Q: The target is a plasmid stabilization protein from Alphaproteobacteria, with this sequence: MKTVEIKQRAMDDLREISDYIARDDPSQAESYIAELLKRIAWVGDNPLLYRVRLRWKYDLRIAHHGRYQIVYRADDVSVVILRVAHSSRDLNALLEEIE

The starting binder is this antibody Fv: VH: QVQLQQSGAELVKPGASVKLSCKASGYTFIGYEMYWVKQRPGQGLEWIGEIYPVNGETNFNEKFKSKATLTVDKSSSTAYMQLSSLTSEDSAVYYCTRMGYRHYWGQGTLVTVSA VL: DIQMTQSPASLSVSVGETVTITCRASENIYKLLAWYQQKQGKSPQLLVYAASNLADGVPSRFSGSGSGTQYSLKINSLQSEDFGSYYCQHSDENTVTFGGGTKLEIK

Modelled complex:
Amino acid sequence: MKTVEIKQRAMDDLREISDYIARDDPSQAESYIAELLKRIAWVGDNPLLYRVRLRWKYDLRIAHHGRYQIVYRADDVSVVILRVAHSSRDLNALLEEIE
Amino acid sequence: QVQLQQSGAELVKPGASVKLSCKASGYTFIGYEMYWVKQRPGQGLEWIGEIYPVNGETNFNEKFKSKATLTVDKSSSTAYMQLSSLTSEDSAVYYCTRMGYRHYWGQGTLVTVSA
Amino acid sequence: DIQMTQSPASLSVSVGETVTITCRASENIYKLLAWYQQKQGKSPQLLVYAASNLADGVPSRFSGSGSGTQYSLKINSLQSEDFGSYYCQHSDENTVTFGGGTKLEIK
Repeated sequence: MKTVEIKQRAMDDLREISDYIARDDPSQAESYIAELLKRIAWVGDNPLLYRVRLRWKYDLRIAHHGRYQIVYRADDVSVVILRVAHSSRDLNALLEEIE
Repeated sequence: QVQLQQSGAELVKPGASVKLSCKASGYTFIGYEMYWVKQRPGQGLEWIGEIYPVNGETNFNEKFKSKATLTVDKSSSTAYMQLSSLTSEDSAVYYCTRMGYRHYWGQGTLVTVSA
Repeated sequence: DIQMTQSPASLSVSVGETVTITCRASENIYKLLAWYQQKQGKSPQLLVYAASNLADGVPSRFSGSGSGTQYSLKINSLQSEDFGSYYCQHSDENTVTFGGGTKLEIK
């Protein structure tokens, strides 16, 4: 079992998603964030289920949950969540925002 | 030590098929895509396709989609590429590679198609 | 599909000179570009990944740079072991594209 780290930008992403949904339905925002966090925990347990999608400065993998994508990397000891974004977002442009 | 050990040189006739192997060691084989690259003598590098060992999912350069078949044997950590309906244009060195910042290349397998 | 245009196709230079090889993409590739060196009869070896990161064991005389559609590999103070072919490479989730290559020859 590897440790899961959620980078600050990914935490900010989760907050932005929560705020967006909560405009219409605060309880649905809460339950959806809980689902995303469960998916992140699943990624921590199963980091190699998703193939490498981008060869950035790290080998990056993508897990999906509904219309959202969880961008992460895995090494021997940890899984690092870098971004959580709607699938309509250009994935390559998201990487530039991490800089 | 990570190694990608490829099978030996092949001399084959036009119209035949050949199956090349690439045995991986020193890393978690199933967690990383295996890429195949062609290089004709004196020419550049040309991507053939890739396979993800966990589920056998493949992507191909459209040029090679009907030429190459990619498979894996997870228990032996070995990737295979079969080339079918060989012509002289298939005479090349073929590499297996794991790309990325942790990269590894096989030594290459020479395939010579000669009447 | 993304096209990668590599130049020059060949270059004849002396030991000690500085060399720049360029690679132009048909659209923004977000620094998802690698450089490989291939010596005659050998497998390619990674020099640079993500446009500017040196691979392990690569001498500091090599450097990569660029963004958007324009990328360069620079070799300062060329050594005799640096002669060979050089390739840029881009990949996205579905395709891998190599540049046409640059053959670096001793003058």

Where do they meet?

A: The site covers the target's loop and strand residues from Leu48 to Arg61, plus Ala74 and a mostly helical patch from Asp90 to Glu96. It mixes basic side chains with hydrophobic ones. Every structure here is a prediction, and every outcome is computed from the modelled interface rather than measured.

H: and L: mark the binder's heavy and light chains, and unprefixed residues are the target's. Numbering runs sequentially along each chain. Each substitution is made on the best design so far, the working design, and compared with it.

Q: What does H:Asn59Tyr do in CDR-H2?

A: Predicted binding is essentially unchanged. The asparagine has no consistent target contact, while the tyrosine rests against Arg51. That added contact brings no clear benefit, so the starting Fv remains the working design.

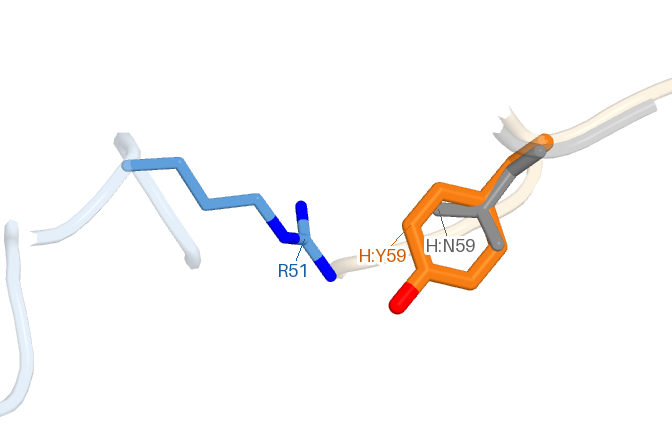
H:Asn59Tyr beside Arg51, with the old side chain in gray, the new one in orange and the target in blue. Only one of the repeated predictions is pictured each time, with dashes for its possible hydrogen bonds; the text goes by what most predictions agree on, which may be fewer bonds.

Q: And H:Tyr35Asp, in CDR-H1?

A: It comes out far ahead in the prediction and becomes the working design. The tyrosine lies against Arg55 and hydrogen-bonds to it, whereas the aspartate forms a salt bridge. H:Glu50 also gains a salt bridge to Arg55, and H:Glu33 settles against Val52. Removing the bulky ring may let these neighbors fit better, so the new charge need not be the cause.

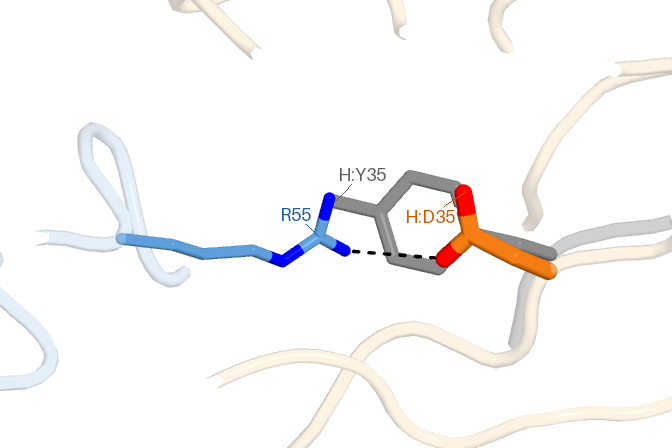
H:Tyr35Asp with the target's Arg55.

Q: How does L:Glu93Gln fare in CDR-L3?

A: This design comes out about level and is set aside. A hydrogen bond replaces the salt bridge to Arg53, while the close contact with Arg53 and the backbone hydrogen bond to Arg51 persist. The charge appears dispensable.

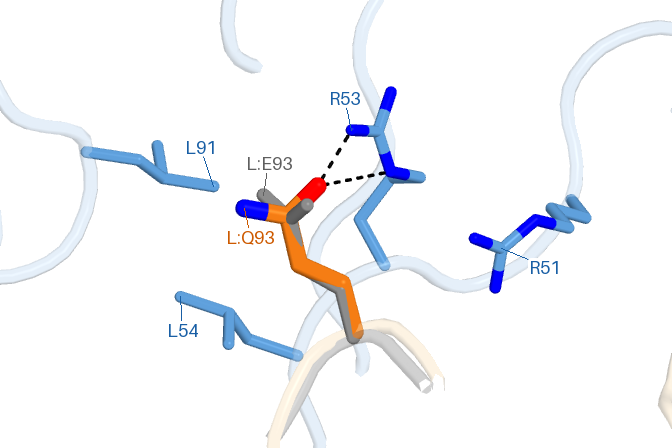
L:Glu93Gln near the target's Arg51 and Arg53.

Q: What about H:Val54Met in CDR-H2?

A: Predicted binding is improved, and the substitution is carried forward. Valine only grazes Leu48, but methionine nestles against it, plausibly because a longer, flexible nonpolar chain reaches this hydrophobic spot more easily. Contacts also appear between H:Tyr101 and Lys57, and between L:Tyr30 and Ala93.

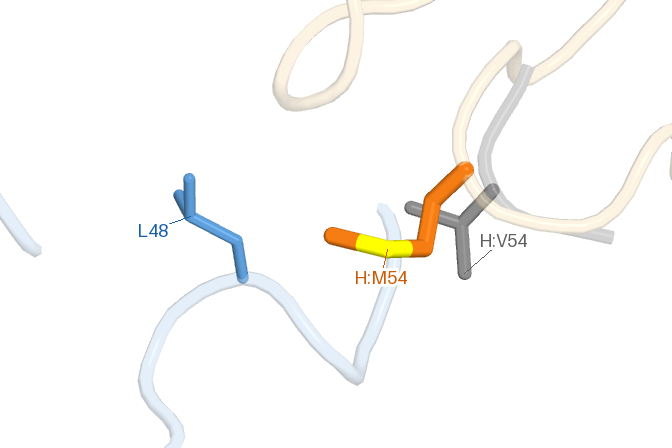
H:Val54Met beside the target's Leu48.

Q: What happens with L:Tyr30Asp in CDR-L1?

A: It falls behind in the prediction, so tyrosine stays. The tyrosine hydrogen-bonds to Asp90 and lies across Asn92, Ala93 and Glu96. Aspartate engages only Asn92, where it adds a hydrogen bond. It probably covers too little of the helix, and its charge may be unwelcome near Asp90 and Glu96.

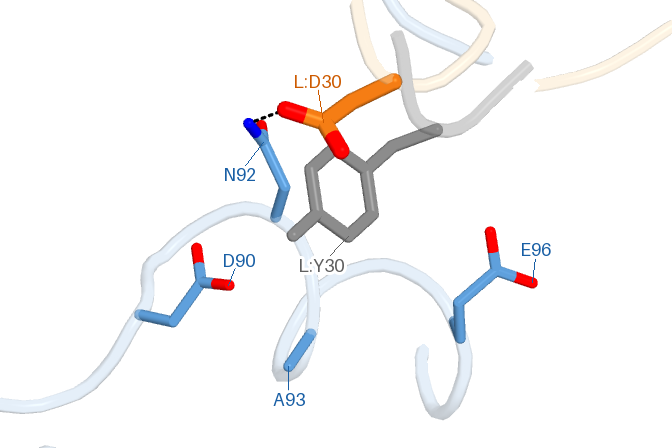
L:Tyr30Asp with the target's Asp90, Asn92, Ala93 and Glu96.

Q: Back in CDR-H2, what does H:Asn59Trp give?

A: There is no real change in predicted binding, and asparagine is retained. In the current working design it brushes Arg51, and tryptophan makes fuller contact. As with tyrosine, a ring against this arginine seems to add little.

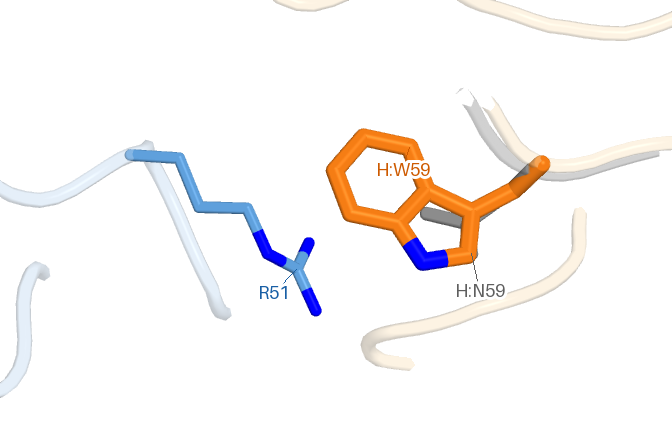
H:Asn59Trp beside the target's Arg51.

Q: And the framework substitution L:Tyr49Val?

A: Predicted binding is reduced, so it is dropped. Tyrosine lies along Lys57, whereas valine only skims Trp56. L:Asn53 gains contact with Lys57 and L:Glu93 with Arg53, but H:Tyr101 loses Asp59. The ring likely gives the lysine's long chain a surface that valine cannot supply.

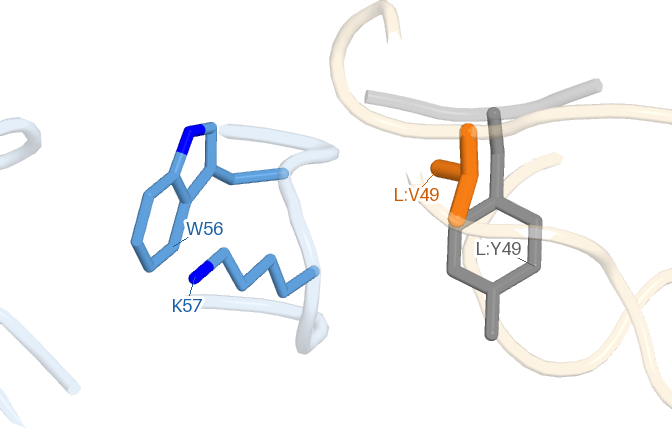
L:Tyr49Val with the target's Trp56 and Lys57.

Q: What does H:Met99Asp do in CDR-H3?

A: This design comes out far behind and is discarded. Methionine sits against Arg55, but with aspartate the complex cannot be modelled reliably, leaving no new contacts to interpret. Losing nonpolar surface, or crowding another acid near H:Asp35 and H:Glu50, could be responsible.

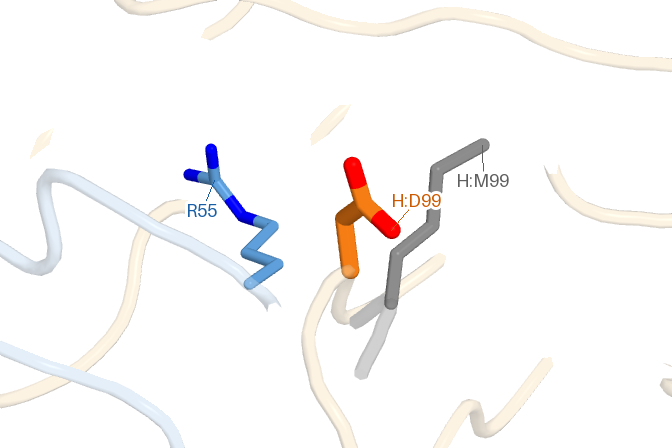
H:Met99Asp with the target's Arg55.

Q: How about H:Glu33Asn in CDR-H1?

A: The prediction is roughly a tie, so glutamate stays. Both residues touch Val52 and hydrogen-bond to its backbone. Asparagine gives up the salt bridge to Arg51, but H:Glu50 forms one there, which may compensate.

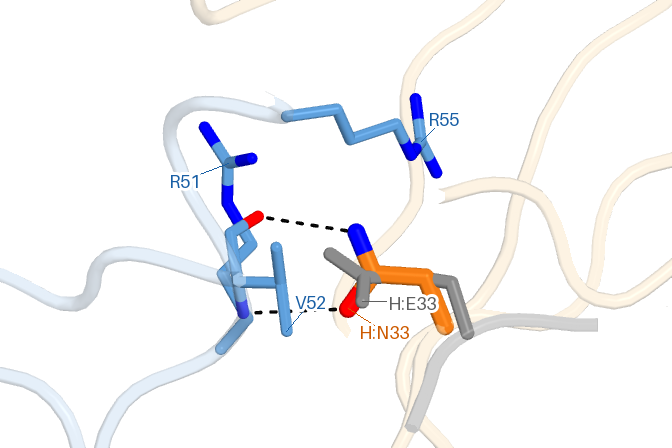
H:Glu33Asn among the target's Arg51, Val52 and Arg55.

Q: What follows from H:Gly100Trp in CDR-H3?

A: Predicted binding is sharply reduced, and glycine is kept. It sits just within reach of Arg55 and Asp59, while the tryptophan design yields no dependable placement on the target. There may be no room for a large ring, or the loop may need glycine's backbone flexibility.

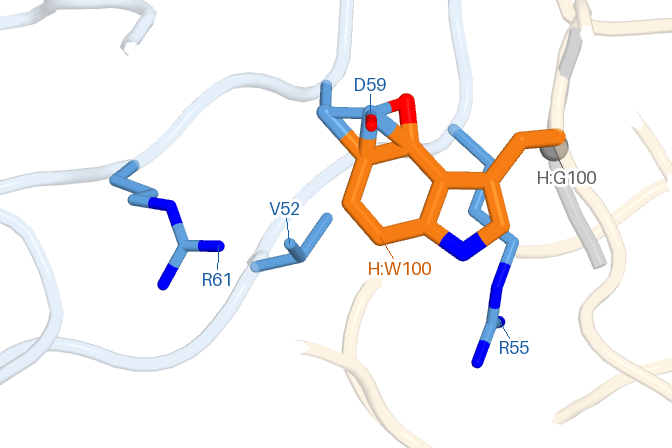
H:Gly100Trp with the target's Val52, Arg55, Asp59 and Arg61.

Q: And H:Tyr52Ile, in CDR-H2?

A: It lands far behind in the prediction and is not adopted. Tyrosine rests against Tyr50 and Arg51 while hydrogen-bonding to Arg61 and the Leu48 backbone. The isoleucine complex is too uncertain to describe, but a side chain with neither ring nor hydroxyl presumably cannot fill those roles.

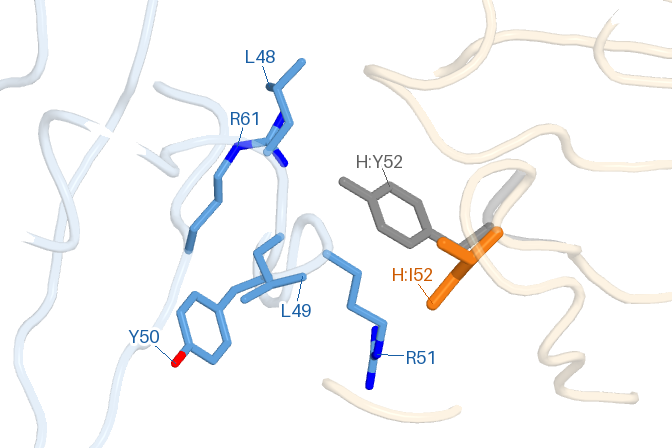
H:Tyr52Ile laid onto the earlier design's pose, with the target's Leu48, Leu49, Tyr50, Arg51 and Arg61.

Q: What about H:Tyr52Arg at the same position?

A: Predicted binding is again greatly reduced, so tyrosine remains. Arginine still touches Arg51 and hydrogen-bonds to the Leu49 backbone, but the links to Leu48, Tyr50 and Arg61 disappear. H:Met54 also loses Leu48, although H:Thr28 picks it up and L:Glu93 gains contact with Arg53. The tyrosine's shape seems important, and a positive charge probably sits poorly near Arg51 and Arg61.

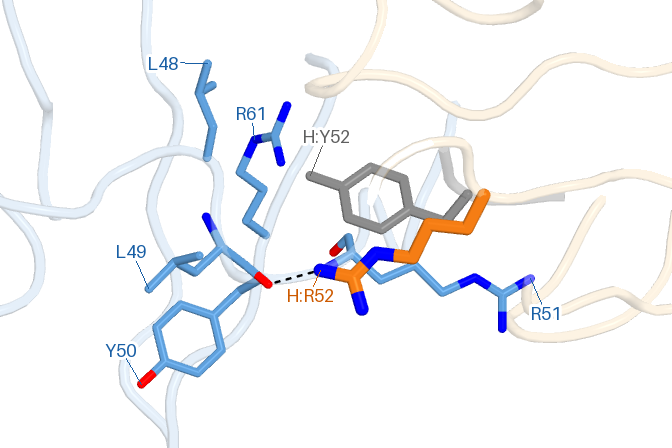
H:Tyr52Arg with the target's Leu48, Leu49, Tyr50, Arg51 and Arg61.

Q: Returning to CDR-H1, how does H:Glu33Gln fare?

A: It comes out ahead in the prediction and joins the working design. Glutamine keeps the Val52 contact and the hydrogen bond to its backbone, and leans against Arg51 in place of the salt bridge. Elsewhere, H:Tyr101 loses contact with Lys57. Since asparagine only ties with glutamate, removing the charge seems insufficient. A neutral amide with glutamate's reach may be what fits.

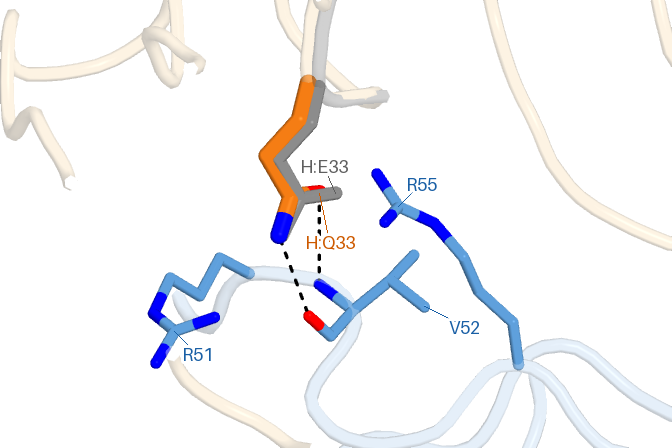
H:Glu33Gln among the target's Arg51, Val52 and Arg55.

Q: What does H:Asp35Leu do in that loop?

A: Predicted binding is about the same, and aspartate stays. Leucine trades the salt bridge for a glancing contact with Arg55, while H:Gln33 loses its contact with Arg51 and H:Met99 its contact with Arg55. The tie suggests that the earlier gain here owes more to removing tyrosine than to adding a charge.

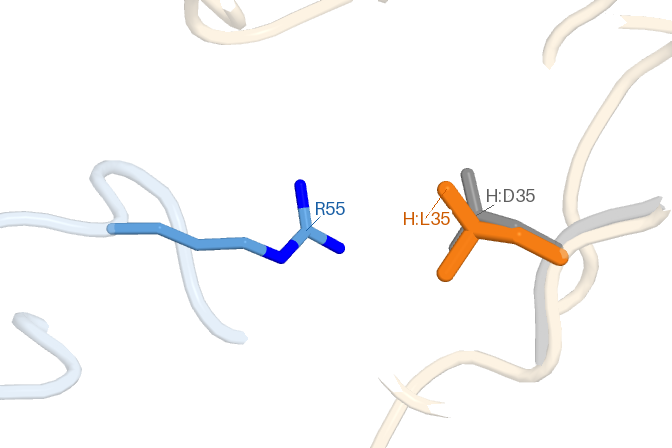
H:Asp35Leu beside the target's Arg55.

Q: And L:Asn53Gln in CDR-L2?

A: It makes no appreciable difference to the prediction and is left out. Either amide only grazes Lys57, so the extra length finds nothing new.

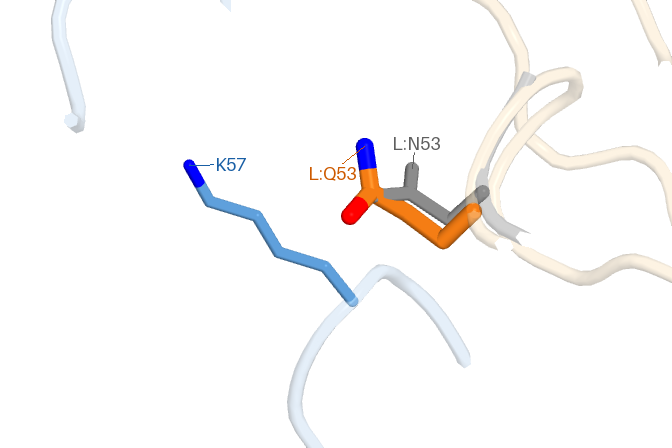
L:Asn53Gln beside the target's Lys57.

Q: What happens with H:Glu50Val in CDR-H2?

A: The design comes out behind, so glutamate is retained. Its salt bridge to Arg55 is lost, and valine finds no lasting target contact. H:Gln33 also loses Arg51, and H:Tyr52 loses Tyr50 and its hydrogen bond to Arg61, though H:Tyr101 regains Lys57. This acid may both pair with Arg55 and help position its neighbors.

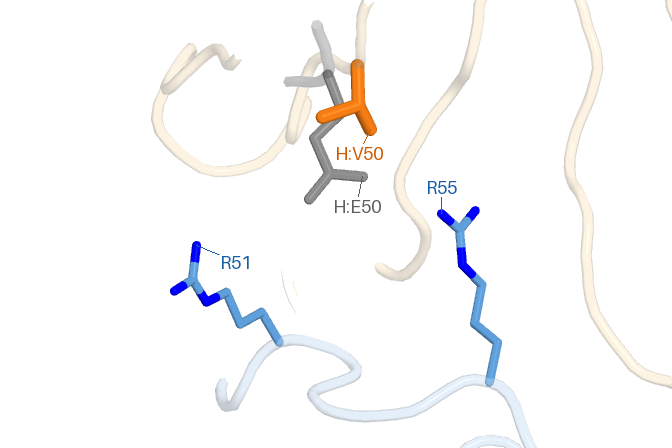
H:Glu50Val with the target's Arg51 and Arg55.

Q: How about L:Glu93Trp in CDR-L3?

A: Predicted binding is effectively unchanged, and the working design stands. Tryptophan keeps the backbone hydrogen bond to Arg51 and lies against Arg53 without the salt bridge. Arg51 gains a salt bridge from H:Glu50 and loses a hydrogen bond from L:Asn94. As with glutamine, the preserved contacts seem to matter more than side-chain identity.

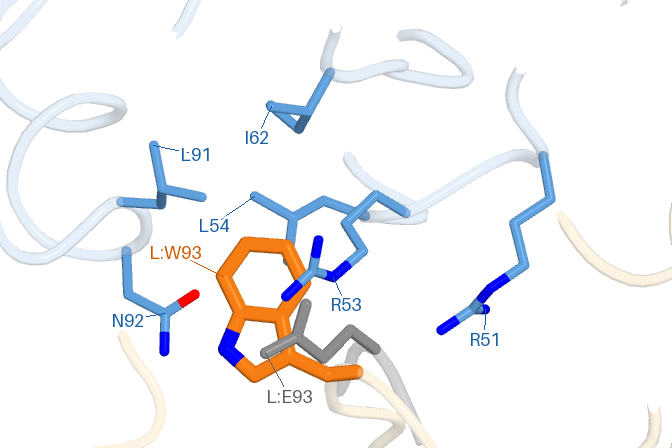
L:Glu93Trp near the target's Arg51, Arg53 and Leu54.

Q: Which design is best overall?

A: The one carrying H:Tyr35Asp, H:Val54Met and H:Glu33Gln. It comes out far ahead of the start in the prediction, with a confidently modelled interface. Its sequence is: VH: QVQLQQSGAELVKPGASVKLSCKASGYTFIGYQMDWVKQRPGQGLEWIGEIYPMNGETNFNEKFKSKATLTVDKSSSTAYMQLSSLTSEDSAVYYCTRMGYRHYWGQGTLVTVSA VL: DIQMTQSPASLSVSVGETVTITCRASENIYKLLAWYQQKQGKSPQLLVYAASNLADGVPSRFSGSGSGTQYSLKINSLQSEDFGSYYCQHSDENTVTFGGGTKLEIK

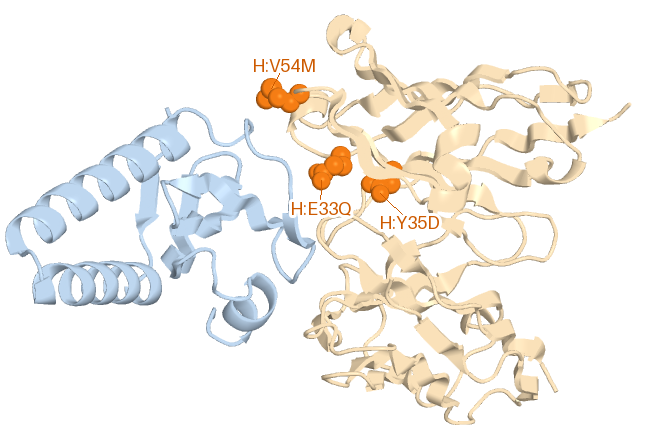
The whole final complex, with the target in pale blue, the binder in pale orange and side chains that differ from the start as orange spheres.

Q: So what does this target want from a binder?

A: Along the stretch from Leu48 to Val52, the predictions favor the ring and hydroxyl of H:Tyr52, the long nonpolar chain of H:Met54 and the neutral amide of H:Gln33. Around Arg55, they favor the acid H:Glu50, the nonpolar H:Met99, the tiny H:Gly100 and something smaller than tyrosine at H:35, where aspartate and leucine do about equally well. On the light chain, they favor the broad aromatic surfaces of L:Tyr30 against the helix and L:Tyr49 against Lys57.

H:59, L:53 and L:93 tolerate the substitutions tried without benefiting. The predictions argue against replacing the tyrosines at H:52, L:30 and L:49, removing the acid at H:50 or adding bulk at H:100. They also caution against adding acids simply because the site is rich in arginine: aspartate at H:99 fares very poorly, and several salt bridges can be given up at no predicted cost.